# Side-chain requirements for a minibinder against a Treponema cyclophilin-like domain

A binder at this site faces a mixed chemical problem: it must cover a largely β-strand surface on which aromatic and aliphatic side chains lie among hydroxyl groups, acids and bases. The target was a cyclophilin-like domain-containing protein from Treponema, possibly a single domain of it, and the binder was an 89-residue helical minibinder. All structures and binding outcomes described here came from computation, and none was measured.

Target sequence: MISFLNQPILQYSNEIRSAVLIVHGDKAYSYYFGKDAYENMIKDMQIDGTVLDVEWENNNTVKELKEELKQGEVTIRLSKYSDFEQVGELGKTYSSSDKRITAEAGDIMLYSGNKIVVFYGANTWEYTRIGKIKNLSKEEIKRLLSNSDVVLKIKME

Starting binder sequence: DIYNSLLAIARRYVGDEAGREFIEQVAPRVQELLEQEGVTARQTAEEVRQRFEAFARRKGIELTPNQLRAFKIDVFLAVEQHYLELAAQ

Backbone model:
């Protein structure tokens, strides 16, 4: 009885399940090892109390943001800077891999290593992608972000 | 304090010594702009950006268009924070 419960086979079975998921392709692989990638999903982002469903990028910027969030909730005052963006200070410089990107309403970008930008219009500039708002239409995003400065709250549950 | 913020901002782009020199030169003008009724944070940031570009040129420091845009936004956010702190007094 004890040998079945404590056998290395049970531990090896968990490892075999990992290997099977890897063999079954990228999406299945991402799902299994996606416990780590799933934990890279930031679970609670709000702008002025509106809860956002954000599909977060899997890059060094987001990994570093996740580490910051382990230490507590992050609150960032955003300011309307142009007719297409809300911008705020992150308080730290994050790793970036800036590329020329056409940002659109709902995109969330790192700018210059230390600023977060949430778009409600379009702009083409050098950014590192952080994520994308998924639960609001472009019109809803514009109403949320185009009238006044807003407060961004991010936490990890 | 806004001048500590502006000093830190300038140093990120041109280094410790040049950053200090810039802020010492621009501080009287920044004070005028911050006290002037009707001047927005964006207007203040644009004037500081123009002066920073000219300063960097005099020092032989090349700043890219991306760096100058980032600098302007840094100053804009610092000035906005300064106004928010004043309003909270």

In the starting model, binder helix 4 ran across the site, from target Trp125 and Tyr111 at one end, past Tyr81 and Val87, to Arg77 at the other. Binder Arg69 and Asp74 formed salt bridges with target Glu85 and Lys115, respectively. Mutations always refer to the binder, and each variant was compared with the baseline, the best design up to that point.

## 1. I73Y

I73Y greatly decreased predicted affinity. Binder Ile73, midway along helix 4, had packed against target Tyr81, Tyr111 and Lys115. Tyrosine kept these neighbors, reached Val87 and hydrogen-bonded to Glu85. However, binder Ala70 lost its contacts with Tyr111, and binder Arg42 its packing on Tyr81, suggesting that the ring was accommodated at the expense of the surrounding fit.

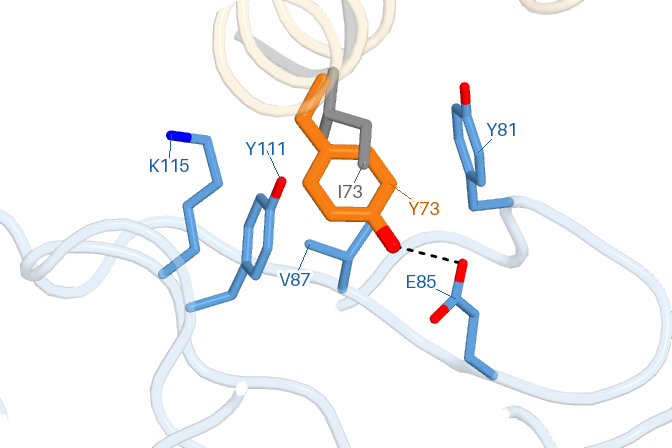
I73Y is shown with target Tyr81, Glu85, Val87, Tyr111 and Lys115, with the old side chain gray, the new one orange and target residues blue. Only one of the repeated predictions is pictured each time, with dashes for its possible hydrogen bonds; the discussion ignores those that don't recur across predictions.

## 2. A70D

A70D was predicted to destabilize the complex severely. Binder Ala70, in helix 4, had rested on target Tyr111 and made a backbone hydrogen bond to it. Aspartate still packed there and hydrogen-bonded to Tyr111 and Ser112, while binder Arg42 stopped packing on Tyr81. The cost of stripping water from a carboxylate may have outweighed its hydrogen bonds.

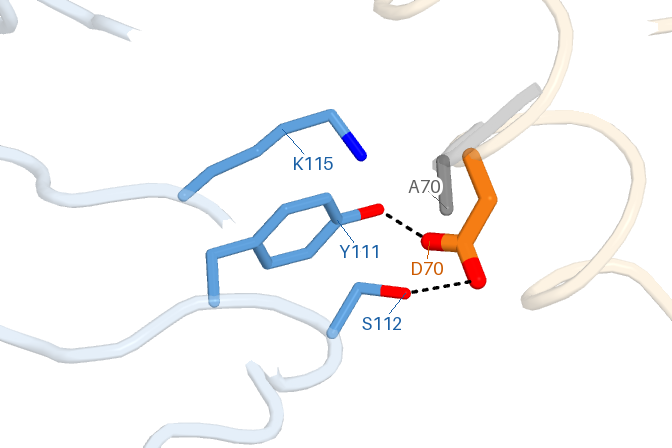
A70D is shown beside target Tyr111, Ser112 and Lys115.

## 3. R12E and I73V

The variant combining R12E and I73V was far inferior by the score. Binder Arg12, in helix 1, had only grazed target Asn114, and glutamate made no lasting contact. Val73 retained the partners of isoleucine and added target Val87, but binder Arg42 lost its packing on Tyr81 and binder Asn66 its hydrogen bond to Trp125. Valine may have filled the space less well, although the effects of the two mutations could not be separated.

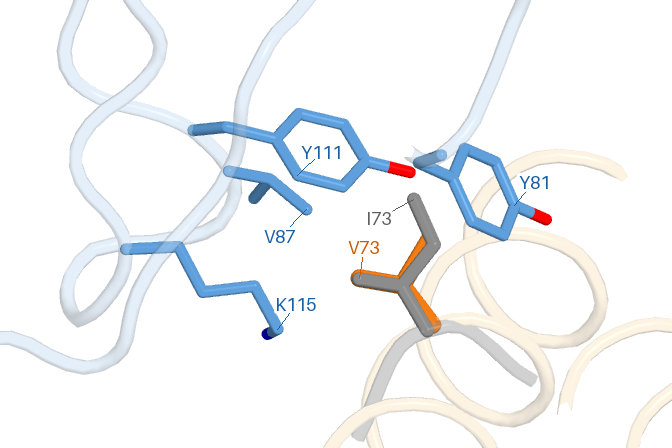
I73V is shown among target Tyr81, Val87, Tyr111 and Lys115.

## 4. I73E

I73E was predicted to be very harmful. The variant could not be placed reliably on the target, so its contacts were unknown. A charge was probably ill suited to the space that isoleucine had occupied between target Tyr81, Tyr111 and Lys115. With the tyrosine and valine variants, this suggested a preference for both the nonpolar character and the shape of isoleucine.

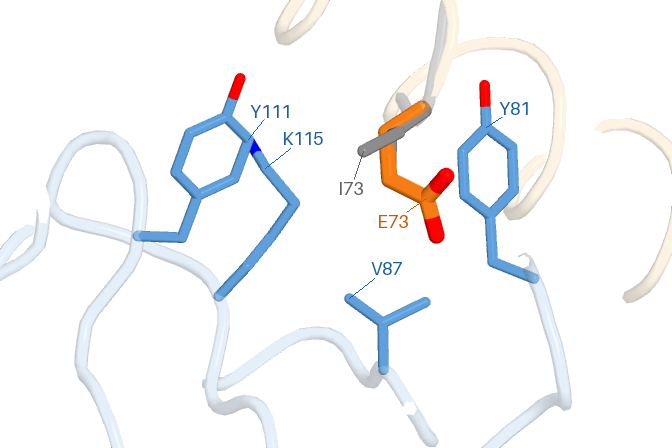
I73E is overlaid on the earlier design's pose, with target Tyr81, Val87, Tyr111 and Lys115.

## 5. D1N and L84R

Together, D1N and L84R increased predicted affinity. Binder residue 1 had no persistent target contact in either form. Late in helix 4, Arg84 preserved the packing of leucine against target Arg77 and added a hydrogen bond to Ser79. Binder Glu80 also came to pack on Ser79, while binder Asn66 lost its hydrogen bond to Trp125. A long side chain with a polar tip plausibly suited this edge, but neither mutation was tested alone. Both entered the baseline.

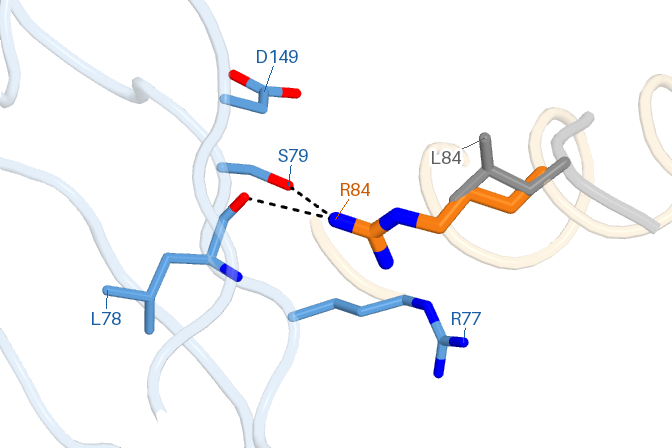
L84R is shown with target Arg77, Leu78, Ser79 and Asp149.

## 6. E80K

E80K was predicted to stabilize the complex. Binder Glu80, in helix 4, had packed on and hydrogen-bonded to target Ser79, but lay near the like charge of target Asp149. Lysine gave up the hydrogen bond, kept the packing and formed a salt bridge with Asp149. Turning repulsion into attraction was the likely benefit, and E80K was carried forward.

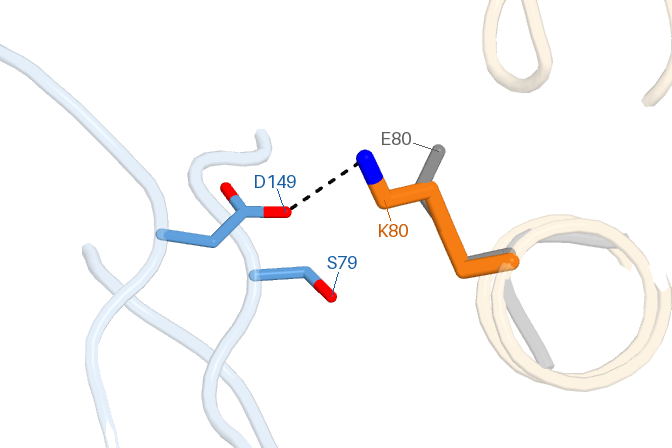
E80K is shown next to target Ser79 and Asp149.

## 7. F76V

Predicted affinity decreased with F76V. From helix 4, binder Phe76 had lain across target Ser79, Lys80 and Tyr81, whereas valine reached only Tyr81. Binder Lys80 gained a hydrogen bond to the backbone of target Lys80, and binder Leu77 lost contact with Lys115. The small, branched side chain apparently could not cover the strand as the flat ring had.

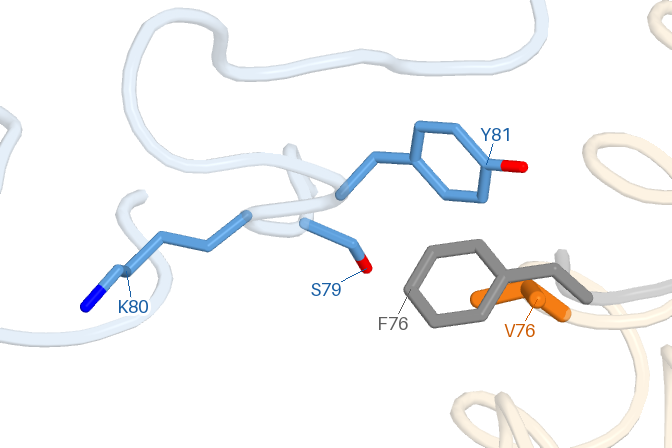
F76V is shown against target Ser79, Lys80 and Tyr81.

## 8. K72W

K72W was predicted to be strongly destabilizing. In the baseline, binder Lys72 of helix 4 packed on target Tyr81. Tryptophan did so too and added a hydrogen bond to it, but binder Asn66 no longer packed on Trp125, nor binder Ala70 on Tyr111. A rigid ring may have fitted beside Tyr81 less readily than a flexible chain.

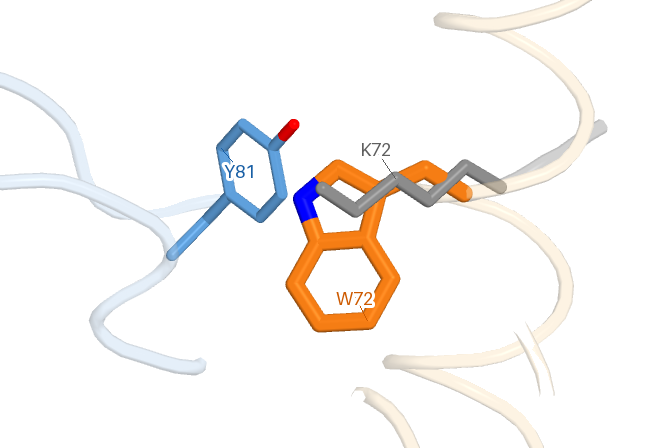
K72W is shown beside target Tyr81.

## 9. D74H

D74H proved inferior by the score. Binder Asp74, in helix 4, had formed a salt bridge with target Lys115 despite lying close to target Glu89. Histidine hydrogen-bonded to Glu89 and packed on Lys115, but the salt bridge was gone. The ion pair seemed to be worth more than relief from the neighboring negative charge.

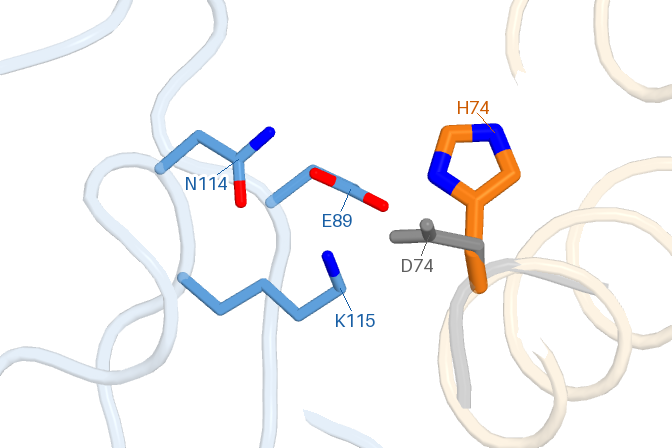
D74H is shown with target Glu89, Asn114 and Lys115.

## 10. D74N

D74N was predicted to be harmful. Asparagine, a neutral residue of nearly the same shape, replaced the salt bridge to target Lys115 with a hydrogen bond. Binder Ala70 also lost its packing on Tyr111, and binder Leu77 its packing on Gly88. As with histidine, the result suggested that the charge of aspartate was useful here.

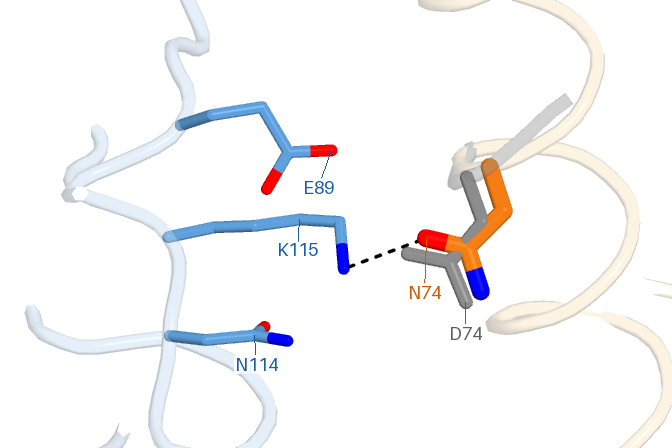
D74N is shown near target Glu89, Asn114 and Lys115.

## 11. R42Q

R42Q was predicted to be harmless, leaving affinity about the same. Binder Arg42 had reached from helix 3 to pack on target Tyr81 and hydrogen-bond to its backbone. Glutamine kept only the packing, while binder Ile73 gained contact with Val87. The hydrogen bond thus appeared dispensable or readily offset. The baseline retained arginine.

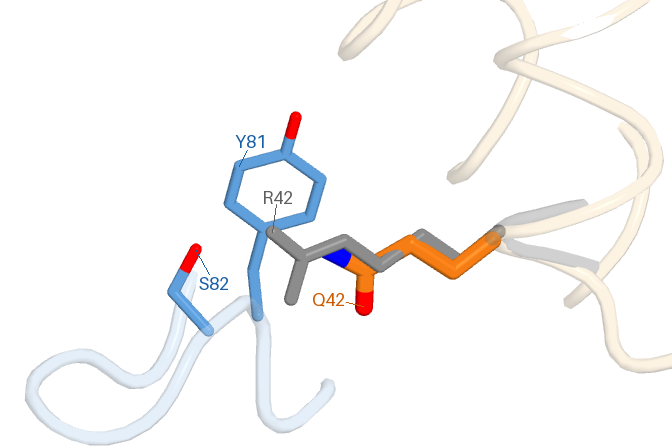
R42Q is shown with target Tyr81 and Ser82.

## 12. L77F

L77F lowered predicted affinity. Binder Leu77, in helix 4, had covered target Val87, Gly88, Glu89 and Lys115. Phenylalanine kept the first three but exchanged Lys115 for Ser79. Farther away, binder Asn66 traded packing on Trp125 for hydrogen bonds to Tyr111, and binder Arg69 lost its hydrogen bond to that tyrosine. The ring probably matched this patch less closely than leucine.

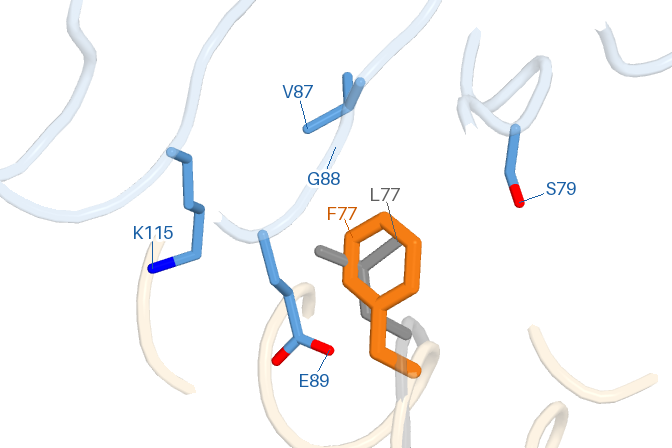
L77F is shown over target Ser79, Val87, Gly88, Glu89 and Lys115.

## 13. D74E and F76Y

The pair D74E and F76Y was predicted to destabilize the complex. Binder Glu74 preserved the salt bridge with target Lys115 and packed on it, but binder Ile73 and Leu77 both lost contact with that lysine. Binder Tyr76 still packed on target Lys80 and Tyr81 and hydrogen-bonded to the backbone of the former, yet no longer covered Ser79. Either mutation, or both, could have been responsible.

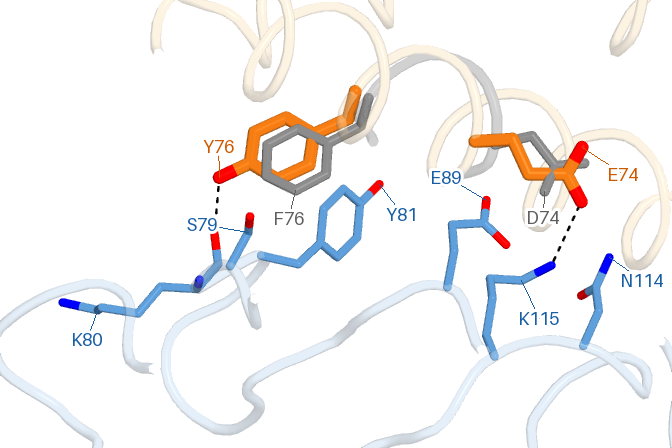
D74E and F76Y are shown with target Ser79, Lys80, Tyr81, Glu89, Asn114 and Lys115.

## 14. F76K

With F76K, predicted affinity decreased sharply. The new lysine hydrogen-bonded to the backbone of target Lys80 but packed only on Tyr81. Binder Leu77 lost Glu89 and Lys115, and binder Arg42 lost its hydrogen bond to Tyr81, although binder Asn66 and Ile73 gained contacts with Tyr111 and Val87, respectively. Every replacement of Phe76 had left Ser79 without its packing, suggesting that broad nonpolar coverage mattered more than a hydrogen bond.

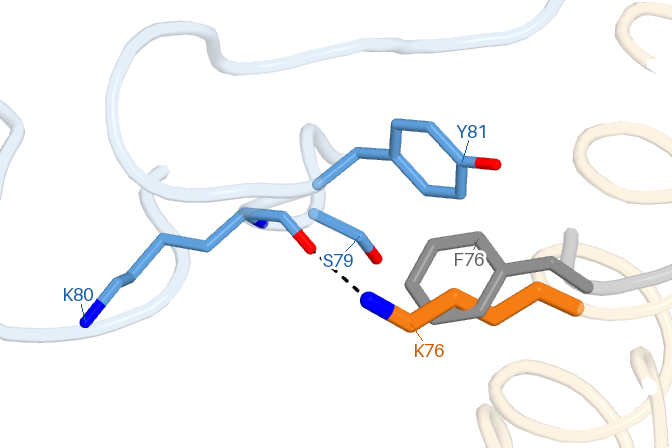
F76K is shown alongside target Ser79, Lys80 and Tyr81.

## 15. K80L

By the score, K80L was inferior to the baseline. Leucine could not reproduce the salt bridge from binder Lys80 to target Asp149 and made only glancing contact with Ser79. Binder Asn66 gained hydrogen bonds to Tyr111, evidently without compensating. Because lysine had outperformed both an acidic and a neutral residue, its positive charge and reach probably contributed in their own right.

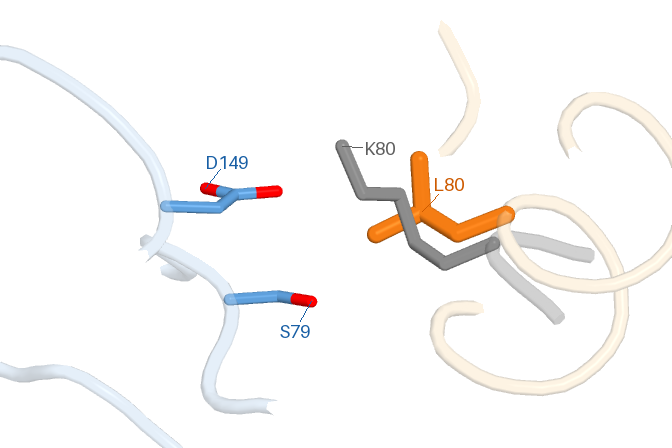
K80L is shown near target Ser79 and Asp149.

## 16. L77V

L77V was predicted to be highly harmful. Valine still touched target Val87 and Glu89 but lost the contacts that leucine had made with Gly88 and Lys115, presumably because it was too short. Valine is also less favorable in helices. With phenylalanine inferior as well, this position appeared to need a particular shape in addition to hydrophobicity.

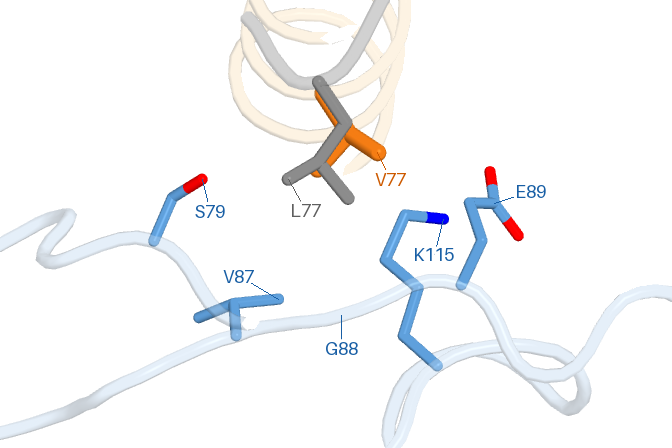
L77V is shown with target Ser79, Val87, Gly88, Glu89 and Lys115.

## 17. K72F

K72F caused a large decrease in predicted affinity. Phenylalanine packed on target Tyr81 just as binder Lys72 had, and the contacts offered no explanation for the loss. Since both aromatic replacements had fared badly, the flexibility or charge of lysine may have mattered.

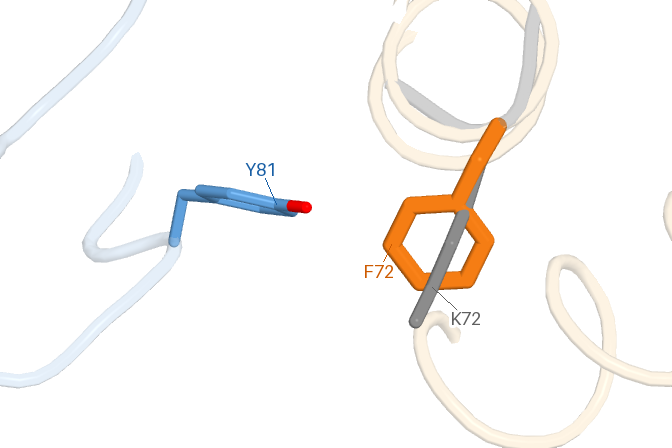
K72F is shown next to target Tyr81.

## 18. N66H

N66H was predicted to be helpful. Binder Asn66, early in helix 4, had packed only on target Trp125. Histidine instead packed on Asp98, Tyr111, Ser112 and Glu126, hydrogen-bonded to Asp98 and made a backbone hydrogen bond to Tyr111. Binder Ile73 gained contact with Val87, while binder Arg69 lost its hydrogen bond to Tyr111. The imidazole probably suited this acidic, partly aromatic region by offering both a flat surface and a hydrogen-bond donor. N66H was retained.

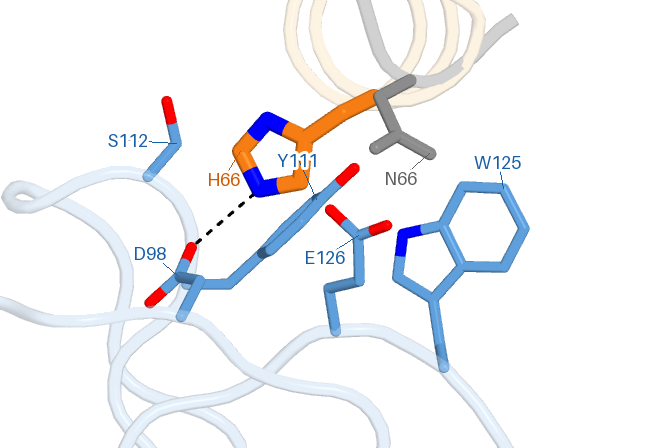
N66H is shown among target Asp98, Tyr111, Ser112, Trp125 and Glu126.

## Final design and preferences of the site

The best design carried D1N, N66H, E80K and L84R. It was far superior to the starting binder by the score, and its interface was predicted with confidence.

Final binder sequence: NIYNSLLAIARRYVGDEAGREFIEQVAPRVQELLEQEGVTARQTAEEVRQRFEAFARRKGIELTPHQLRAFKIDVFLAVKQHYRELAAQ

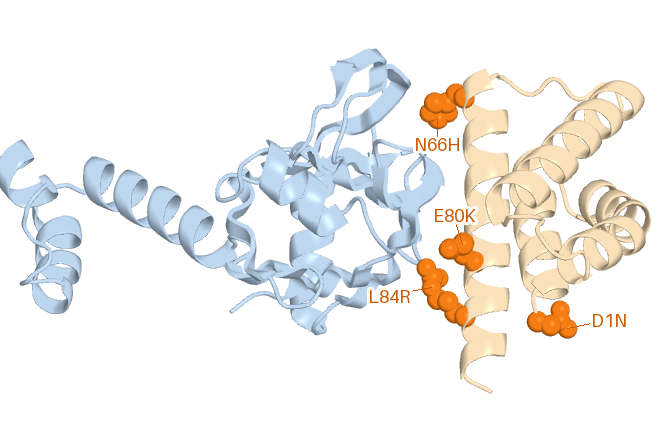
The final complex is shown with the target pale blue, the binder pale orange and side chains that differ from the start as orange spheres.

The predictions favored a closely fitted nonpolar center on binder helix 4: a small alanine at 70 against target Tyr111, isoleucine at 73 between Tyr81 and Tyr111, phenylalanine at 76 across Ser79 to Tyr81, and leucine at 77 over Val87 to Glu89 and Lys115.

Around this center, they favored complementary polar groups: binder His66 toward target Asp98, binder Asp74 toward target Lys115, and binder Lys80 toward target Asp149. Binder Arg84 also formed a salt bridge with Asp149 in the final model, although its contribution was never isolated. Binder Arg69 paired with target Glu85 but was not varied, and position 42 tolerated glutamine.

The predictions disfavored charges at binder positions 70, 73 and 76, larger rings at 73 and 77, shortened side chains at 76 and 77, aromatics in place of Lys72, and loss of the charge at 74 or 80. An added hydrogen bond did not rescue predicted affinity when it came at the cost of central packing.